# An antibody Fv against a Saccharibacteria CMP deaminase

## The starting design

The starting design is an antibody Fv directed at CMP deaminase from Candidatus Saccharibacteria. All structures and effects on binding described here are inferred from structure prediction, and none is measured.

Target: MLTRAEFAQTGQSPDVIDIAMIAAFKVALQSKDPSSQTGAVILGQTGDIIGVGFNGTPRGVKDTKPRRTDRETKLRFYEHAERRAIAQAARLGQATWRACLVSPWVGCTECDRMIIESGIRHVVRFPVVYGDDHWGESIRFGDELMREAGVTVYEDTFDHLSLPPLRRGGKSWVPGEQ

Starting design: VH: QVQLQESGPGLVKPSETLSLTCTVSGGSIDSDDYYWGWIRQPPGKGLEWIGSINSLGITYYNPSLKSRVTISVDTSKNQFSLKMNSMTAADTAVYYCARLPNELLLDFPGNPDESEEYWGQGTLVTVSS VL: QSALTQPPSVSGAPGQRVAISCTGSSAKGGLPPVVHWYQQLPRTAPKLLIYGNSERASGVPDRFSGSQSGTSASLVITGLQPEDEADYFCQSMAIVDLALVFGTGTKVTVL

Predicted starting complex, target first:
Amino acid sequence: MLTRAEFAQTGQSPDVIDIAMIAAFKVALQSKDPSSQTGAVILGQTGDIIGVGFNGTPRGVKDTKPRRTDRETKLRFYEHAERRAIAQAARLGQATWRACLVSPWVGCTECDRMIIESGIRHVVRFPVVYGDDHWGESIRFGDELMREAGVTVYEDTFDHLSLPPLRRGGKSWVPGEQ
Amino acid sequence: QVQLQESGPGLVKPSETLSLTCTVSGGSIDSDDYYWGWIRQPPGKGLEWIGSINSLGITYYNPSLKSRVTISVDTSKNQFSLKMNSMTAADTAVYYCARLPNELLLDFPGNPDESEEYWGQGTLVTVSS
Amino acid sequence: QSALTQPPSVSGAPGQRVAISCTGSSAKGGLPPVVHWYQQLPRTAPKLLIYGNSERASGVPDRFSGSQSGTSASLVITGLQPEDEADYFCQSMAIVDLALVFGTGTKVTVL
Repeated sequence: MLTRAEFAQTGQSPDVIDIAMIAAFKVALQSKDPSSQTGAVILGQTGDIIGVGFNGTPRGVKDTKPRRTDRETKLRFYEHAERRAIAQAARLGQATWRACLVSPWVGCTECDRMIIESGIRHVVRFPVVYGDDHWGESIRFGDELMREAGVTVYEDTFDHLSLPPLRRGGKSWVPGEQ
Repeated sequence: QVQLQESGPGLVKPSETLSLTCTVSGGSIDSDDYYWGWIRQPPGKGLEWIGSINSLGITYYNPSLKSRVTISVDTSKNQFSLKMNSMTAADTAVYYCARLPNELLLDFPGNPDESEEYWGQGTLVTVSS
Repeated sequence: QSALTQPPSVSGAPGQRVAISCTGSSAKGGLPPVVHWYQQLPRTAPKLLIYGNSERASGVPDRFSGSQSGTSASLVITGLQPEDEADYFCQSMAIVDLALVFGTGTKVTVL
């Protein structure tokens, strides 16, 4: 895992990354998911925001209370923040080649495959808990794919920022905690 | 079909509280797909967003106004309201209520039928001593 | 907070092309990649004209088009008509504030 100084040497501005993480948290607050809120921000090569997403129904699909209250129903309707952000960049004609994806967490193999296929070169996230039986294998495998594809990963708790709590497991989640 | 109508005083004294109500007809304020907002425009000047409220009752406020603004909803009356404290002459403006497409989706509020915005006709509020 | 700057006015003769720029600050505000455009006829409420950078709202003629590049957006009116005389506002969002931001506004005059 890269340090902040090492990540800066890849051409990513630390100040721009800090602003992008704040934006990712703000975008995440829009999620109506009663279980977990997450958000993603994609920075283009010039450091501008080219796509954002939060976990929710696809654009144009209604996010109604019945659809998000029942877990089985919600999982059929809801899309991940990372994939929605990448899709938004595509819809707006923005190139994701060598872009940077910033999110509180990036975990599942499916999102990691799309990150690679879109040409994203850098991922910024909070430290991942590999001991989680539900997510541990998917996260380890996705990390191997990103490493092989040459995607750099920067993990930080961003203790120098004042970040709002997000919902996780139905409860308020403070950054850096489970 | 959806119509919005502002109501409230046209004249407010300095330091007093402005209270405006927007009545929605031809549609339900309890829709998950829309944000309900207040926007103002000083005479001859540009538009300023004051704040919005979503279907979950969560409010979003312009940071420059946040300390003195409260937006609320009354679903039983199909209305939403604005209170703004400590009014000054600089607050003289036409105040609009609006049903905004999903303000925070950032690219497209949905299919074209769901992208329509509805604005009230506006009400002039003058702050004068 | 971020600001969206527009020229105060533009003018053109009927049938001509006019363009309105909307330029954002990329400072700490964190603007999204999406810009909307509103038309405001005299003494009326604003009306959504273009959304999502380039999509025309219902009933908006083809002579209106929008585009976005970086922190700058453009509204173009081709074949200018007398009824196009209005104020035009761009609108975006300052993500770090969760705040809607309107541009400074442009008055279009048809000569």

Numbering runs sequentially along each chain. Binder residues are marked VH or VL, and unmarked residues belong to the target.

CDR-H3 lies across the middle of the site. VH L104 rests against Q30, VH L105 and VH L106 cover the strand residues F54 and V52, and VH D107 forms salt bridges with R59 and R91. To one side, VH D32 of CDR-H1 reaches K32 and R68. To the other, CDR-L1 meets I49, I50 and L92, while CDR-L3 lies along the helix bearing I22, A23 and K26.

Each mutant is compared with its parent, the best design up to that point.

## CDR-H3 and CDR-L2 near R91

The first mutant combines VH F108S and VL N53Y. In the parent, VH F108 only grazes R91, and VL N53 grazes L92. According to the structural model, the pair decreases binding to the target.

The new tyrosine lies against R59, R91 and L92 and hydrogen bonds to R91, while the serine makes only faint contacts. However, the Fv shifts, taking VL P33 off I49 and I50 and breaking the bond from VL Q68 to Q94. The local gain may not repay that loss of light-chain contact.

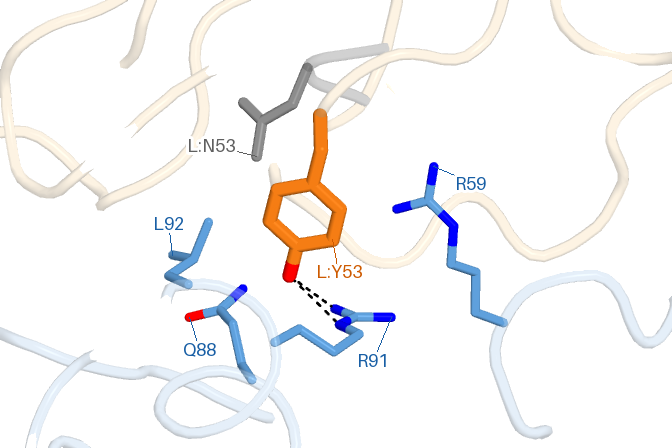
VL N53Y near target R59, Q88, R91 and L92, with the old binder laid onto the new pose; the old side chain is gray, the new one orange and the target's residues blue. The close-ups each come from a single predicted structure, whose polar contacts are dashed; the description keeps to bonds found in a majority of the models.

## CDR-H1, the K32 loop and the hydrophobic surface

Next come VH D32Y and VH D107P. VH D32 has a backbone hydrogen bond to K32 and a salt bridge to R68, and VH D107 pairs with R59 and R91. This variant is predicted to engage the target far less strongly than the parent does.

The model cannot place it reliably, so its contacts are unknown. Removing two acids that face arginines is a plausible cause, and proline may also strain CDR-H3.

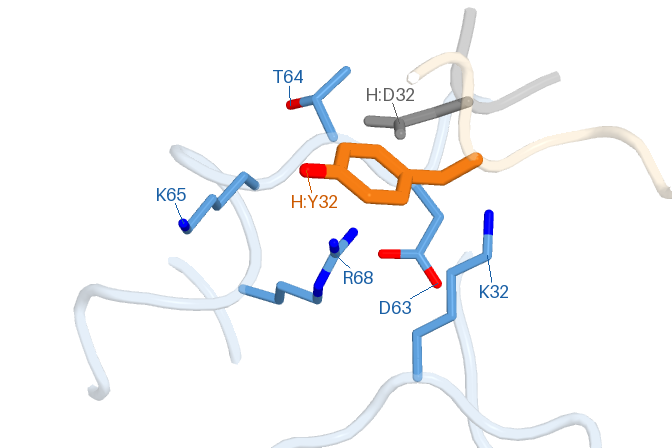
VH D32Y, shown with target K32, D63, T64, K65 and R68.

Another mutant pairs VH D32K with VL I95Q, replacing the acid beside K32 and R68 and the isoleucine that rests on A23. With these changes, predicted binding weakens sharply.

Again no dependable pose emerges. Lysine would bring positive charge to an already basic patch, and glutamine would put a polar group on a nonpolar contact. Either could be responsible.

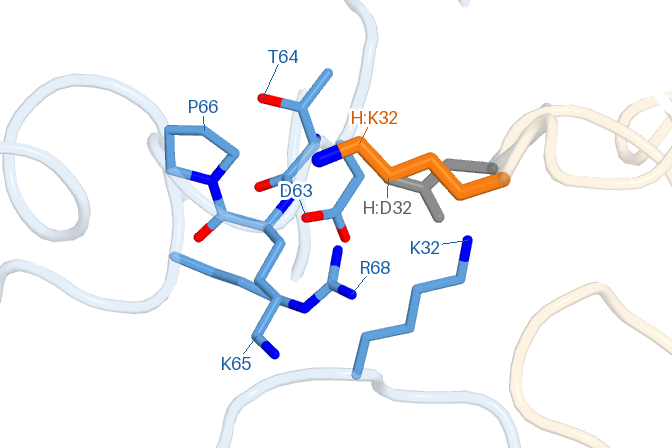
VH D32K with target K32, D63, T64, K65, P66 and R68, the variant laid onto the earlier design's pose.

VH D32L is then tested with VH L106Y, changing the partner of R68 and the leucine that covers V52. Swap these in and the Fv is expected to be a much weaker binder.

Its placement is also uncertain. All three replacements of VH D32 remove the negative charge, which suggests that the acid helps seat this parent, though each comes with a second change. Here the tyrosine may also be too bulky for the surface around V52.

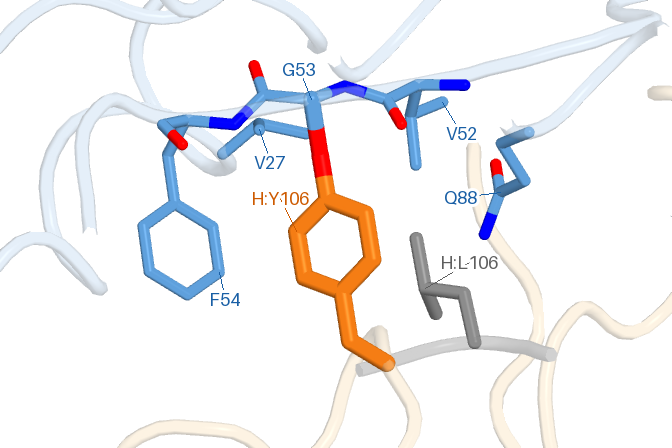
VH L106Y, shown with target V27, V52, G53, F54 and Q88.

The following mutant carries VH D33P and VH S55G. VH D33 lies against K62, and VH S55 brushes K32. According to the structural model, these changes decrease binding.

The proline only skims K32, the glycine makes no lasting contact, and neighbouring VH D32 loses its backbone bond to K32. A likely reading is that CDR-H1 fits the basic loop less well without this aspartate.

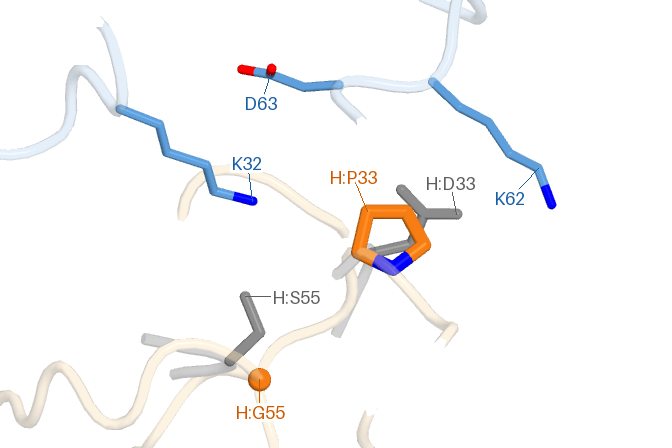
VH D33P and VH S55G, shown with target K32, K62 and D63.

VH S31D and VL V96A alter opposite sides of the interface. VH S31 has no regular partner, whereas VL V96 sits against I22 and A23. The variant is computed to engage the target less strongly than the parent does.

The added aspartate finds no partner either. The alanine makes a backbone hydrogen bond to K26 but gives up the valine's packing, and VL I95 moves from A23 to V52. Thinner coverage of the helix probably outweighs the gains, which include a salt bridge from VH D33 to K32.

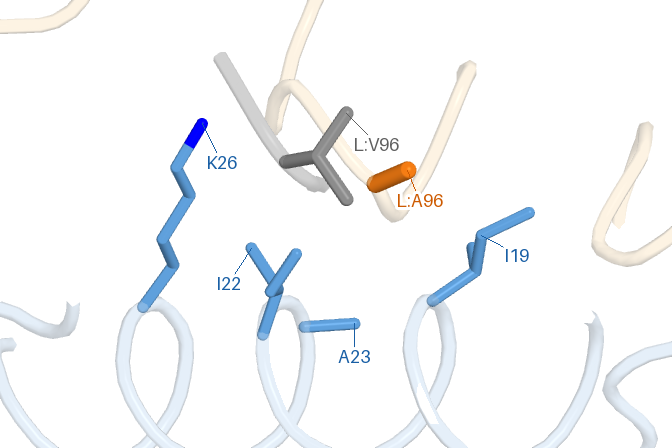
VL V96A, shown with target I19, I22, A23 and K26.

VH D33G and VH L106M replace the residues that touch K62 and V52, respectively. With this pair, modelled binding weakens greatly.

Methionine spreads over V52, G53 and F54, but the glycine hardly reaches K32 and the whole Fv shifts. VH D32 loses its bond to K32, while the light chain loses contacts with I49 and Q94. As with VH D33P, removing the aspartate may loosen CDR-H1, and the longer side chain at VH 106 may help unseat the rest.

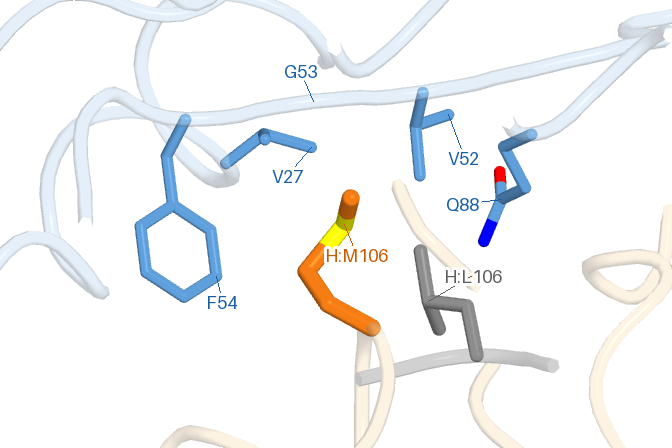
VH L106M, shown with target V27, V52, G53, F54 and Q88.

## CDR-H3 and its neighbours around Q30 and R59

VH Y35F and VH G110F change two residues in light contact with the target, at Q30 and G60 respectively. Swap in both phenylalanines and the Fv is predicted to bind much like the parent.

VH F35 still grazes Q30, and VH F110 makes no consistent contact. Neither the tyrosine hydroxyl nor the glycine appears to contribute much in this pose.

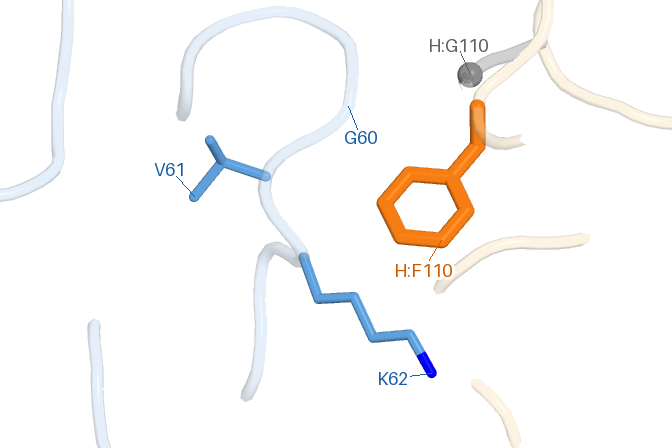
VH G110F, shown with target G60, V61 and K62.

The next mutant has VH L104G and VL L31E. VH L104 leans on Q30, and VL L31 is at the edge of I49. According to the structural model, the changes greatly decrease binding.

The glycine loses touch with the target, and the glutamate remains marginal to I49. VH E103 gains contact with F54 and a salt bridge to R84, apparently without compensating. Both leucines may help shape their loops, and a charge is a poor match for I49, but their effects cannot be separated.

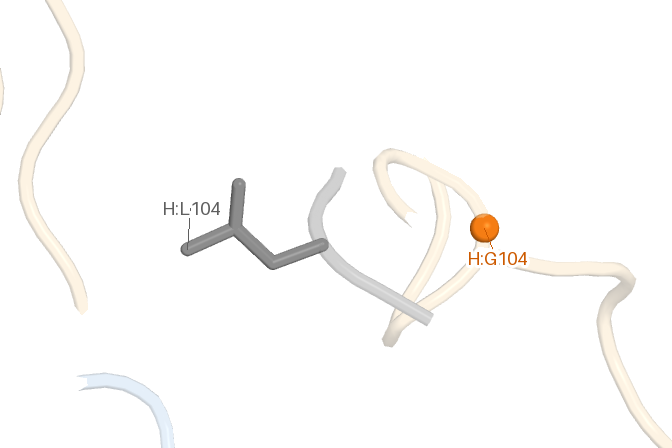
VH L104G, with the old binder laid onto the new pose and no target residue close enough to be drawn.

VH Y35D and VH D107G replace the ring that brushes Q30 and the acid that bridges R59 and R91. This variant is expected to engage the target about as strongly as the parent does.

Neither new residue keeps a stable contact, though VH F108 settles against R59 and VH D32 against T64. The salt bridges of VH D107 thus look dispensable in this combination. The earlier drop with VH D107P may owe more to proline's rigidity or to the accompanying VH D32Y than to the charge lost at VH 107.

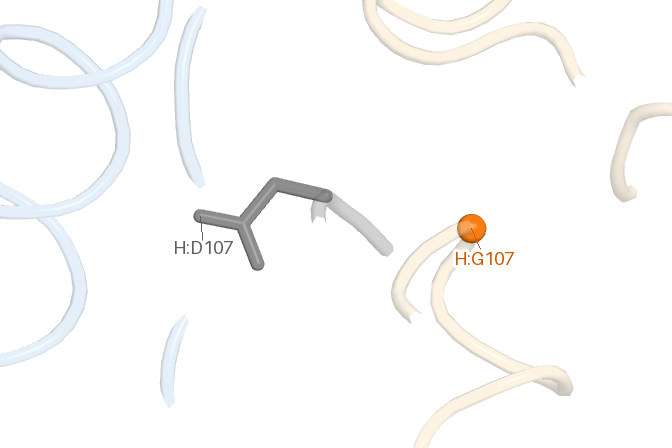
VH D107G, with the old binder laid onto the new pose and no target residue near enough to appear.

## The light-chain loops and the centre of the site

VH N102H and VL G29P change two residues that have no persistent contact with the target. With this pair, predicted binding improves, and the mutant becomes the parent.

The histidine lies against Q30 and F54 and hydrogen bonds to the Q30 backbone. The proline meets a hydrophobic patch formed by V16, I19 and I49, and may also stiffen CDR-L1. As the pose adjusts, VH F108 takes over V52 from VH L106, VH P109 reaches R59, and VH D33 pairs with K32. Both changes add contact where there was none, so either or both could explain the gain.

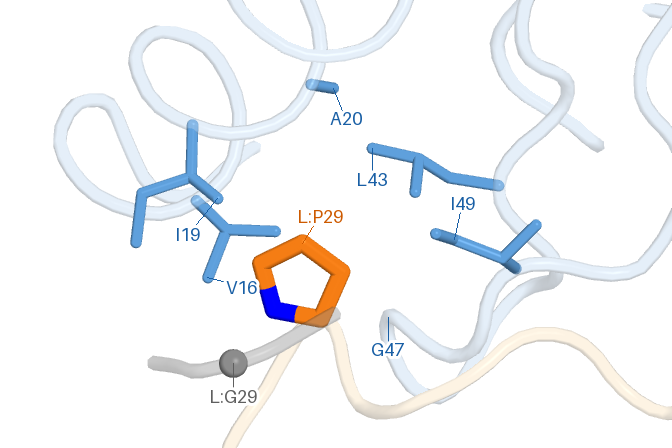
VL G29P near target V16, I19, A20, L43, G47 and I49, with the old binder laid onto the new pose.

On this parent, VL I95F and VL D97H alter CDR-L3, where the isoleucine rests on A23 and the aspartate just reaches K26. Swap them in and the Fv is modelled as a much weaker binder.

The phenylalanine spans A23, I49 and V52, and the histidine stays at the fringe of K26. Meanwhile VH F108 leaves V52, VH L106 loses its backbone bond to Q88, and VL P33 leaves Q94. The larger ring may crowd CDR-H3 off their shared surface, and losing an acid near K26 could add to the cost.

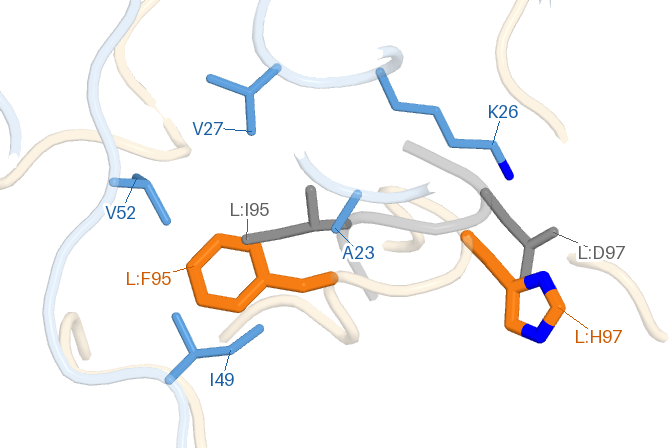
VL I95F and VL D97H, shown with target A23, K26, V27, I49 and V52.

VH D107P now appears with VL P33R. In the current parent, VH D107 only skims R59, Q88, R91 and L92, while VL P33 lies against I49, I50 and Q94. According to the structural model, the pair decreases binding by a large margin.

The arginine forms a salt bridge with D48 and a hydrogen bond with Q94, but no longer covers the isoleucines. The new proline touches V52, and the pose shifts, separating VH L106 from Q88 and VH P109 from R59. Both mutants containing VH D107P fare badly, which is consistent with a distorted CDR-H3, although the arginine may share the blame here.

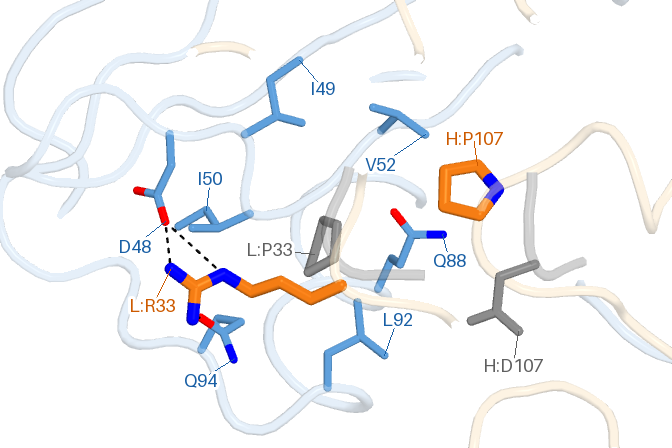
VL P33R and VH D107P, shown with target D48, I49, I50, V52, Q88, L92 and Q94.

Another mutant combines VH Y35W and VH L106P. In this parent, VH Y35 hydrogen bonds to Q30, while VH L106 touches V27, Q30 and F54 and bonds to Q88 through its backbone. The variant is predicted to engage the target more strongly than the parent does, and both changes are kept.

Tryptophan lies against Q30, and proline fits against V52 and Q88. In the shifted pose, VH Y60 reaches Q30 and the K26 backbone, and VH E103 meets F54. VH H102 releases Q30 and VH D32 releases R68, so those contacts are not essential to this arrangement. A compact, rigid residue may suit VH 106 better than tyrosine or methionine, though the broader ring at VH 35 could equally contribute.

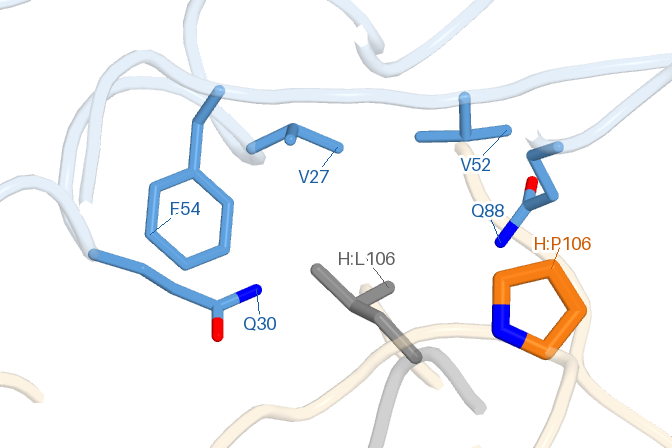
VH L106P, shown with target V27, Q30, V52, F54 and Q88.

VH D33E and VL P33L are made on that new parent, where VH D33 forms a salt bridge with K32 and VL P33 touches Q94. With these changes, computed binding holds roughly steady, and the parent is retained.

Glutamate reaches both K32 and R68, and leucine covers I50, L92 and Q94. Against that, VL G30 loses its backbone bond to D48 and VL I95 leaves A23. The gains and losses seem to cancel, with each position keeping its acidic or nonpolar character.

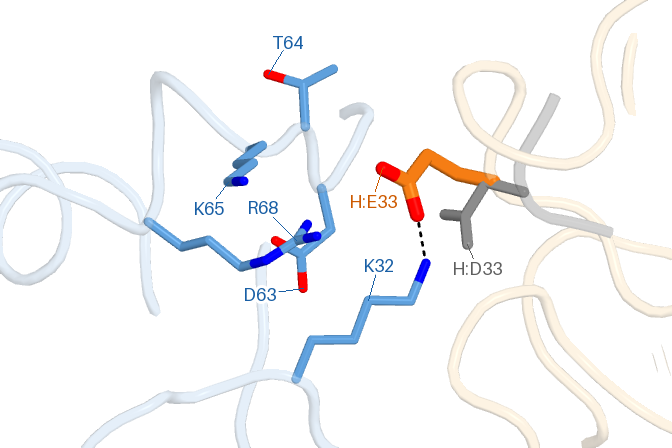
VH D33E, shown with target K32, D63, T64, K65 and R68.

## What the target wants from a binder

The best design carries VH Y35W, VH N102H, VH L106P and VL G29P. It is predicted to bind far better than the starting design, and its interface is modelled with confidence.

Final design: VH: QVQLQESGPGLVKPSETLSLTCTVSGGSIDSDDYWWGWIRQPPGKGLEWIGSINSLGITYYNPSLKSRVTISVDTSKNQFSLKMNSMTAADTAVYYCARLPHELLPDFPGNPDESEEYWGQGTLVTVSS VL: QSALTQPPSVSGAPGQRVAISCTGSSAKPGLPPVVHWYQQLPRTAPKLLIYGNSERASGVPDRFSGSQSGTSASLVITGLQPEDEADYFCQSMAIVDLALVFGTGTKVTVL

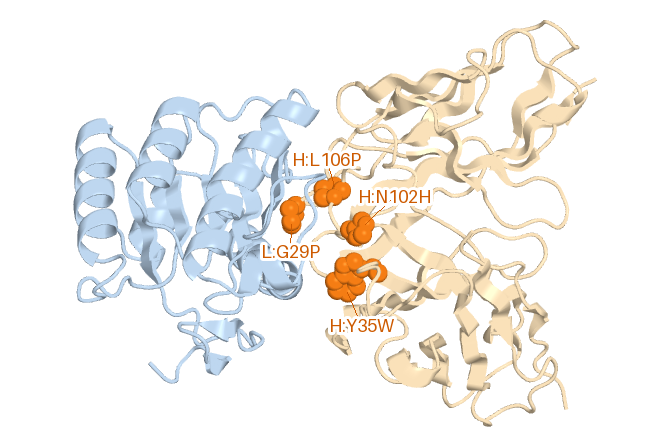
The whole final complex, with the target pale blue, the binder pale orange and the side chains that differ from the start as orange spheres.

The predictions favor a hydrophobic centre that is covered without crowding. VH L105 and VH P106 cover V52, with the leucine also reaching F54, and the aromatic VH W35 and VH Y60 meet Q30. On the light chain, VL P29 covers V16, I19 and I49, VL I95 spans A23, I49 and V52, VL L98 meets K26 and V27, and VL V34 meets L92. Compact nonpolar side chains appear to suit these light-chain positions.

Around that centre, the predictions favor complementary charges. An acid at VH 33 pairs with K32, VH E103 with R59 and R84, VH D107 with R59 and R91, and VL D97 with K26, while VL K28 pairs with D48. These need not all matter equally, since glycine at VH 107 is tolerated in one pairing. Framework residue VH K66 lies close to the like-charged K26, a possible liability that remains untested.

The models disfavor mutants that strip the acids from VH 32 or VH 33, shrink VH L104 or VL V96, lengthen VH 106, make VL 95 polar or bulky, or put proline at VH 107 or arginine at VL 33. Every change is tested in a pair, so these are leads and not isolated effects. Overall, the predictions favor new contacts that let both chains stay seated, because a residue can gain partners while the interface as a whole loses.